The target is a MarR family DNA-binding transcriptional regulator from Actinomycetota.

Target sequence: MGTSEERELVGQWRELMTCYNKVACDLDRELQDQHGLGLSEFEALDRLIESGQEKLRMHELAEGMYLSQSAFSRTVARLERAGLVGRSMCMDDRRAMFVKPTDDGRARHAEARDTHRKVLGHHLG

Starting minibinder sequence: SDMLDYEEEEVREAVKEMSAEELIGSVFRWIRGIKENKGDPEKRRAYIRNLRIGAAEFLRRFAKRQ

In silico complex, binder last:
């Protein structure tokens, strides 16, 4: 990618991210106020549950999220502390960690999903 | 699908049909595609094209609701 193309991409990305951040701020506020979930926590639950699988490997969940490694780790830790997900480790491969929603996580996700979709629809209709 | 083999107009039509969630997901997937294909300039250009189209649609929807 050439220097001129980089400047154009950066400019377009900044405009996009400015508007996206306004939407994300509203989502985070509404999800926190109504369901006690931050946006990142909701997005992790949503990806996990909407995958259609009982559990995902940690790296699979991380790949679908657009967070730094440290922010992703904190998000999963907060969900686990809240009892909304559980972790397990594969005994044959200590790097193979799985994440699974709990029954409480599924219930919280179902209620929060309606809020998430409504706020998105309001902004992006 | 990353729609790299679509014509530009086909991508425009597709993004107009996307839900808000699909559009946001596609935009971030295209950003990731740019980062992950540093050794393939043609593929990176296709991802950049798609990102610009998705960003324009996102911004159009956002502006319409102001």
């Amino acid at each position: 990618m050439g220097t001129s193309e980089e400047r154009e991409l950066v400019g377009q990305w900044r405009e996009l991210m400015t508007c996206y951040n306004k939407v994300a701020c509203d989502l985070d506020r509404e999800l926190q106020d109504q369901h006690g979930l931050g946006l990142s926590e909701f997005e992790a639950l949503d990806r996990l549950i909407e995958s259609g699988q009982e559990k995902l490997r940690m790296h699979e969940l991380a790949e679908g999220m657009y967070l730094s490694q440290s922010a992703f780790s904190r998000t999963v830790a907060r969900l686990e502390r809240a009892g909304l997900v559980g972790r397990s480790m594969c005994m044959d491969d200590r790097r193979a960690m799985f994440v699974k929603p709990t029954d409480d996580g599924r219930a919280r996700h179902a209620e929060a999903r309606d809020t998430h979709r409504k706020v998105l629809g309001h902004h992006l209709g | 699908s990353d729609m790299l083999d679509y014509e530009e107009e086909e991508v425009r039509e597709a993004v107009k049909e996307m839900s808000a969630e699909e559009l946001i997901g596609s935009v971030f997937r295209w950003i990731r595609g740019i980062k992950e294909n540093k050794g393939d300039p043609e593929k990176r250009r296709a991802y950049i094209r798609n990102l610009r189209i998705g960003a324009a649609e996102f911004l159009r929807r956002f502006a319409k609701r102001q």

Nothing here is measured in the lab: all structures and binding effects are computational predictions.

Q: Does the binder substitution R65→N leave binding intact?

A: Yes, and predicted binding improves greatly. Near the end of the binder's third helix, arginine rests against target H123. Asparagine keeps that contact and adds a hydrogen bond to the backbone of target G125, so its short amide probably helps secure the helix tip. This variant becomes the current lead.

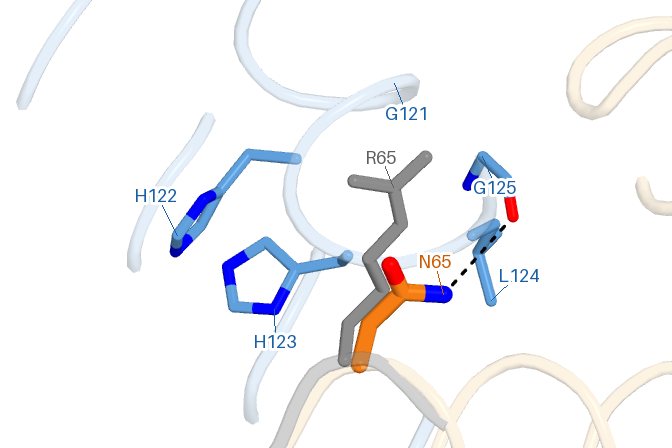
R65→N beside target H123 and G125, with the old side chain gray, the new one orange and target residues blue. These views use one predicted model apiece and draw its polar contacts as dashes; the text goes by what most predictions agree on, which may be fewer bonds.

Q: Is binding to the target worse or better with F58→Y?

A: Far worse, by prediction. In the current lead, this third-helix phenylalanine nestles among target L16, C19, Y20 and L124. With tyrosine, the binder cannot be placed reliably. A likely reason is that the added hydroxyl lacks room or a partner in this largely nonpolar pocket.

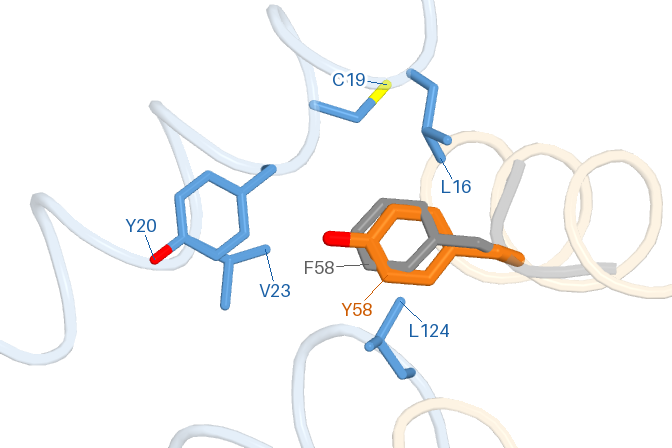
F58→Y among target L16, C19, Y20 and L124.

Q: Any binding benefit from F62→L?

A: None. It's a large predicted liability. One turn along from binder F58, this ring covers target C19, K22, V23 and L124. The leucine variant has no dependable modelled arrangement, which suggests that a smaller hydrophobic side chain cannot span the same patch.

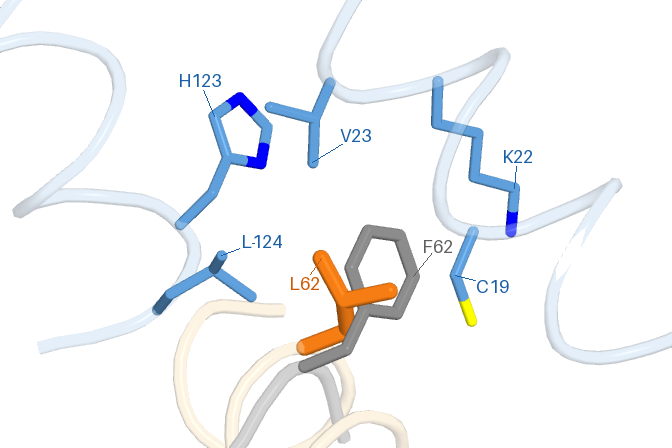
F62→L near target C19, K22, V23 and L124.

Q: Does A55→Y leave binding intact?

A: No, it severely impairs predicted binding. The alanine sits on the third helix with its methyl group against target L16. Tyrosine leaves the binding geometry uncertain, plausibly because its ring cannot fit where the helices approach so closely.

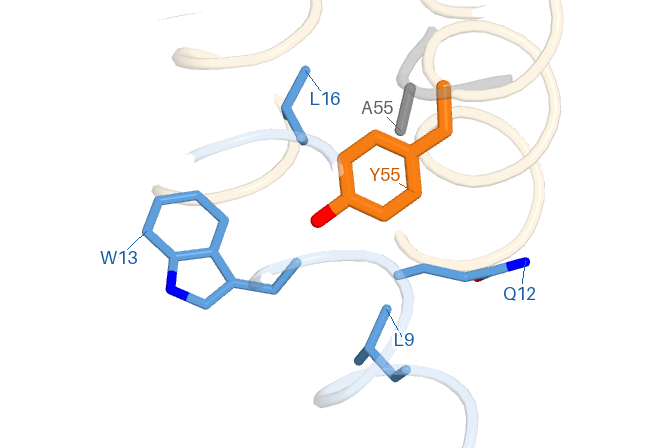
A55→Y with target L9, Q12, W13 and L16.

Q: Is binding worse or better with F28→L?

A: The prediction is much worse. From the binder's second helix, phenylalanine meets target Y20 and Y66. No trustworthy placement emerges with leucine, but losing a flat ring next to aromatic neighbours is a reasonable explanation.

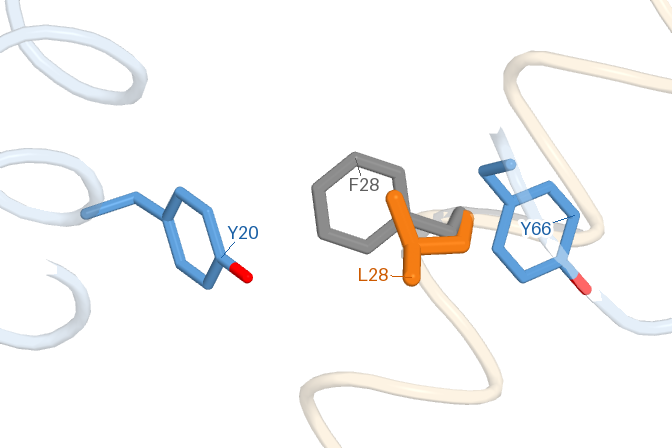
F28→L near target Y20 and Y66, with the variant laid onto the earlier design's pose.

Q: Any binding benefit from F58→S?

A: None, and the computed penalty is large. Serine is small and polar, so it would probably leave the space among target L16, C19, Y20 and L124 unfilled. The variant's position is too uncertain to show its actual contacts.

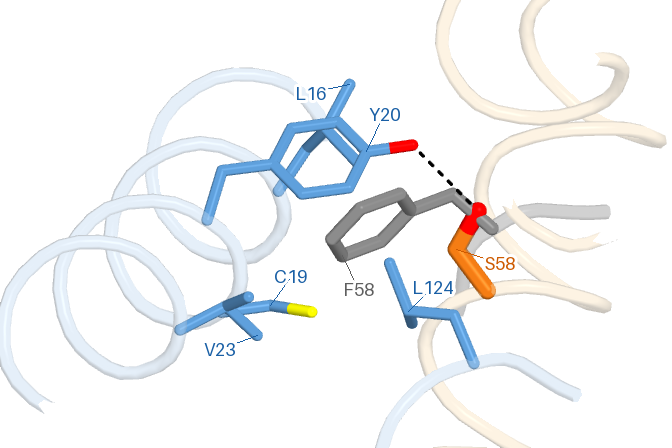
F58→S among target L16, C19, Y20 and L124.

Q: Does R32→L leave binding intact?

A: No, it impairs predicted binding. This second-helix arginine hydrogen-bonds to the backbone of target E63 and leans on target Y66. Leucine's side chain cannot donate that bond and only grazes E63. Binder I24 gains contact with target L120, apparently too little to compensate.

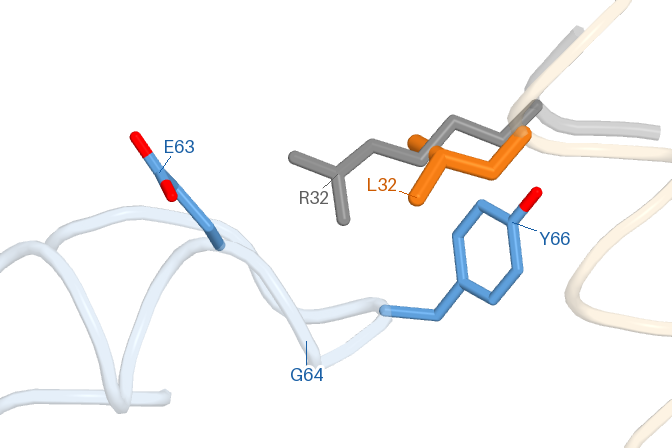
R32→L beside target E63, G64 and Y66.

Q: Is binding worse or better with N65→S?

A: It is expected to be far worse. The asparagine from the first round touches target H123 and bonds to the backbone of target G125, while the serine variant cannot be positioned with confidence. Serine also forms hydrogen bonds, but it may be too short to make this one.

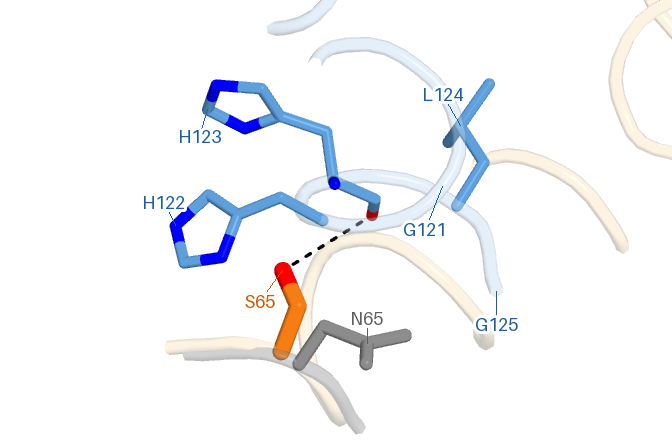
N65→S beside target H123, L124 and G125.

Q: Any binding benefit from E21→Q?

A: Yes, a predicted benefit. Early in the second helix, glutamate contacts target L120 and forms a salt bridge with target R117, but it also lies near the negatively charged target D46. Neutral glutamine hydrogen-bonds to both D46 and R117. Relieving the repulsion seems worth more than the salt bridge, and Q21 joins N65 in the current lead.

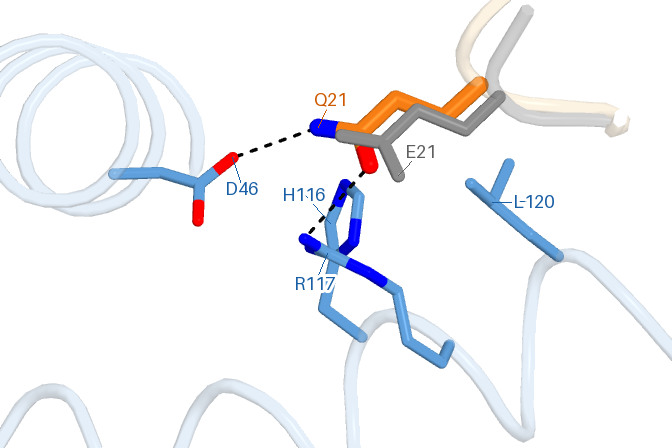
E21→Q with target D46, R117 and L120.

Q: Does F28→I leave binding intact?

A: No, predicted binding falls sharply. Isoleucine removes the ring that meets target Y20 and Y66, and the modelled complex becomes unreliable. Together with the leucine round, this suggests that hydrophobicity alone is not enough here.

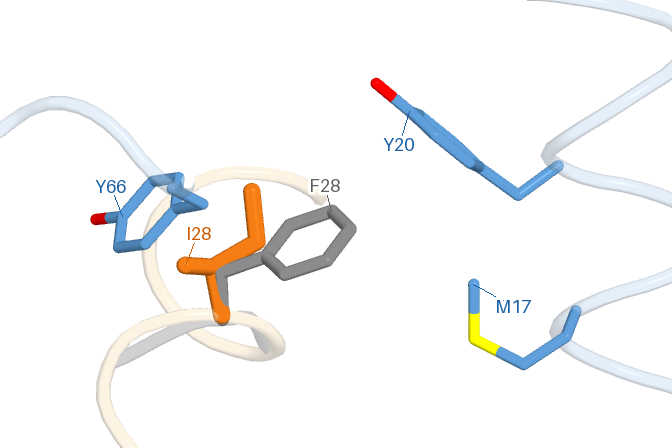
F28→I near target M17, Y20 and Y66, with the variant superimposed on the earlier design's pose.

Q: Is binding worse or better with R32→D?

A: Much worse in the prediction. Aspartate keeps contact with target Y66 but loses arginine's hydrogen bond to the backbone of target E63. It also brings negative charge toward that acidic residue, which may explain why it fares worse than leucine.

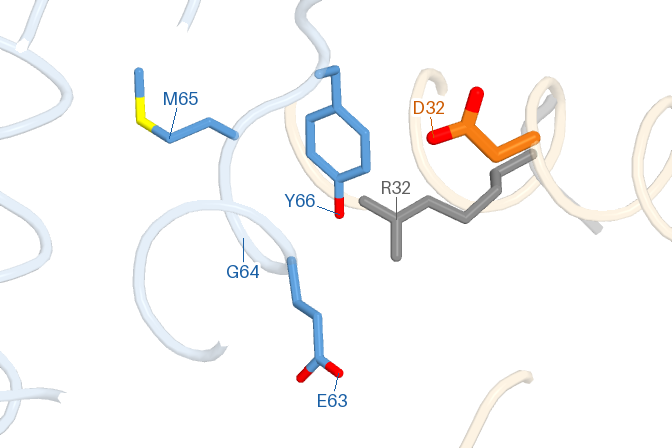
R32→D beside target E63, M65 and Y66.

Q: Any binding benefit from I31→L?

A: No predicted benefit, and no harm. On the second helix, isoleucine only brushes target W13. Leucine makes fuller contact, and binder L51 now reaches W13 too, yet these additions bring no clear gain. The current lead keeps I31.

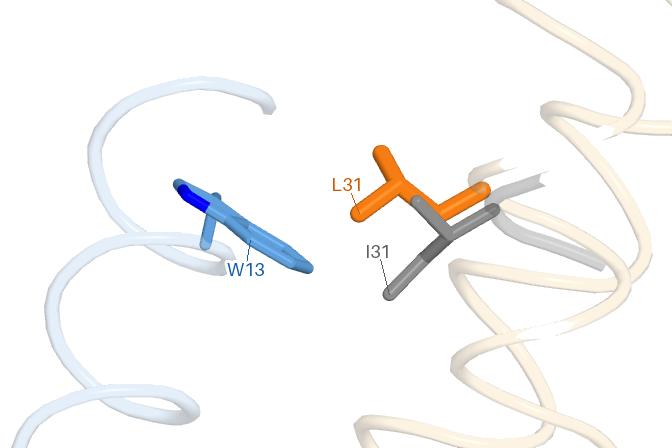
I31→L next to target W13.

Q: Does L51→F leave binding intact?

A: Yes, and it improves predicted binding. Leucine at this third-helix position hardly reaches target L16, whereas phenylalanine settles against target L9, Q12, W13 and L16. The broader ring appears to fill an underused, mostly hydrophobic space. F51 is carried forward with Q21 and N65.

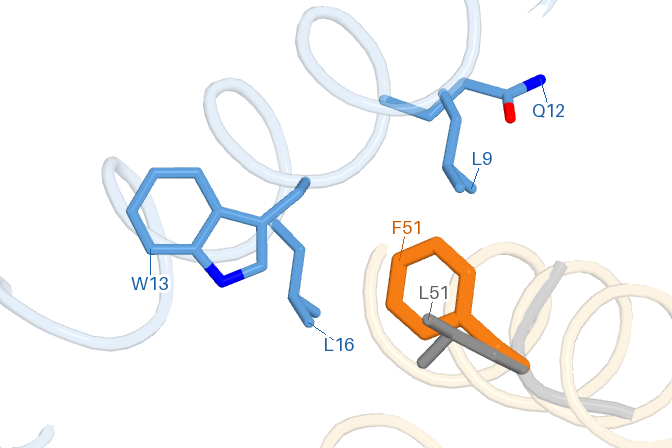
L51→F among target L9, Q12, W13 and L16.

Q: Is binding worse or better with F58→I?

A: Far worse, as computed. Isoleucine still touches target L16 and L124 but loses C19 and Y20, suggesting that it fills only part of the pocket. Binder R61 and N65 gain hydrogen bonds to the backbones of target L124 and H123, respectively, without making up the loss.

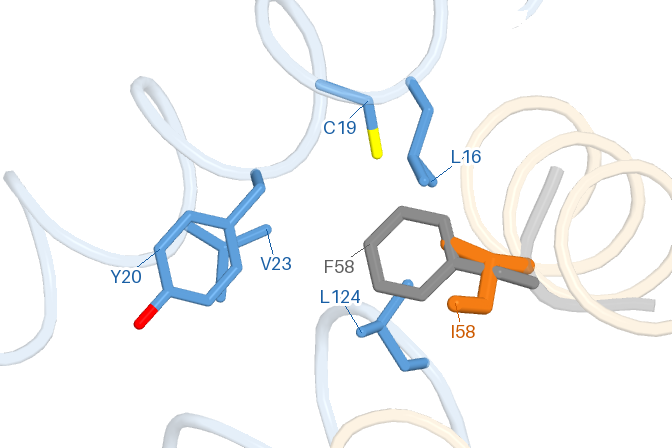
F58→I among target L16, C19, Y20 and L124.

Q: Any binding benefit from G25→I?

A: Neither benefit nor harm is predicted. The backbone of this second-helix glycine hydrogen-bonds to target Y66, while isoleucine makes no consistent contact with the target. The contacts do not explain why losing the bond costs so little. The current lead retains G25.

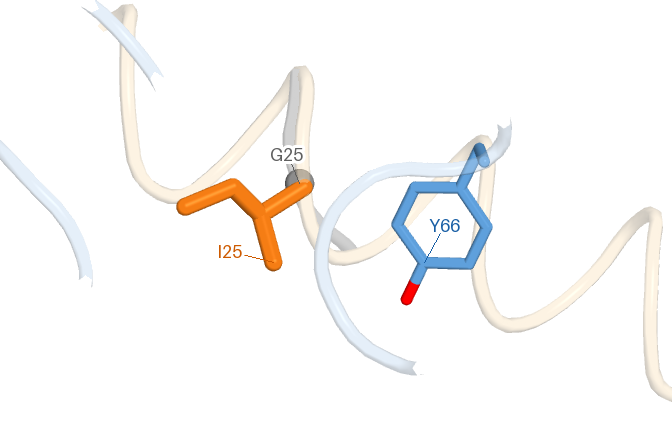
G25→I near target Y66.

Q: Does R52→S leave binding intact?

A: No, it badly impairs modelled binding. This third-helix arginine both hydrogen-bonds to target Q12 and lies against it, and serine keeps only the bond. The lost surface contact may matter, as may the lost positive charge near target E8, which forms a salt bridge with binder R52 in the starting design.

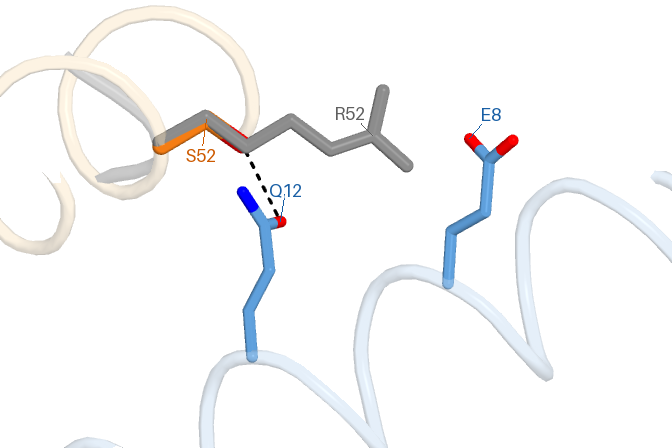
R52→S with target E8 and Q12.

Q: Is binding worse or better with K64→E?

A: Neither; predicted binding is essentially unchanged. Near the binder's C-terminus, lysine just skims target G125, and glutamate has no lasting target contact. The position is probably too peripheral for a charge reversal to matter, and K64 stays.

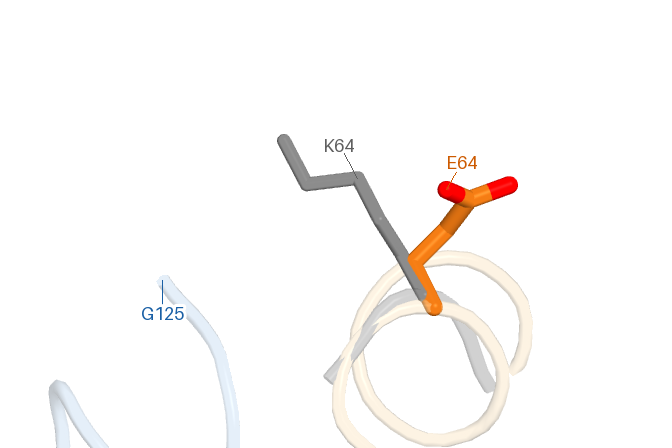
K64→E near target G125.

The best design overall combines R65→N, E21→Q and L51→F. Its interface is modelled with confidence, and it is predicted to bind far better than the start.

Final sequence: SDMLDYEEEEVREAVKEMSAQELIGSVFRWIRGIKENKGDPEKRRAYIRNFRIGAAEFLRRFAKNQ

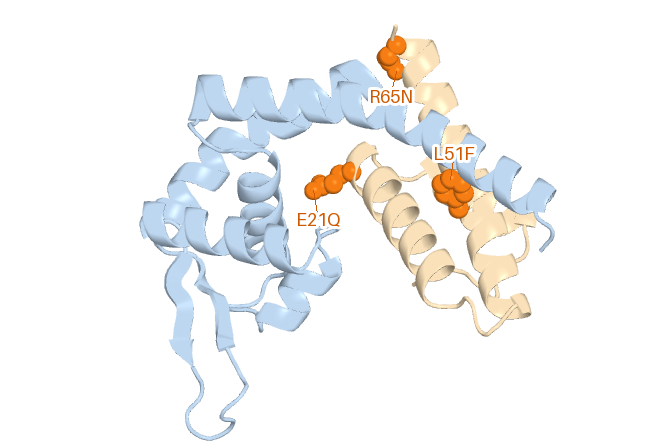
The whole final complex, with the target pale blue, the binder pale orange and the side chains that differ from the start as orange spheres.

For this target, the predictions favor a binder with an aromatic, hydrophobic centre. Binder F58 fills the pocket formed by target L16, C19, Y20 and L124, and binder F62 covers the adjoining patch around target V23. Binder F28 meets target M17, Y20 and Y66, while binder F51 extends the interface toward target L9 and W13. Phenylalanine is the best residue tried at each. Between the rings at binder positions 51 and 58, position 55 appears to need something small, like alanine.

Around that centre, the predictions favor polar side chains with suitable reach and charge: Q21 for target D46 and R117, R32 for the backbone of target E63, R52 for target Q12, and N65 for the backbone of target G125. Binder positions 25, 31 and 64 tolerate the substitutions tried. The predictions argue against shrinking the phenylalanines, adding a hydroxyl at 58, crowding 55, shortening R32, R52 or N65, and placing negative charge near target D46 or E63.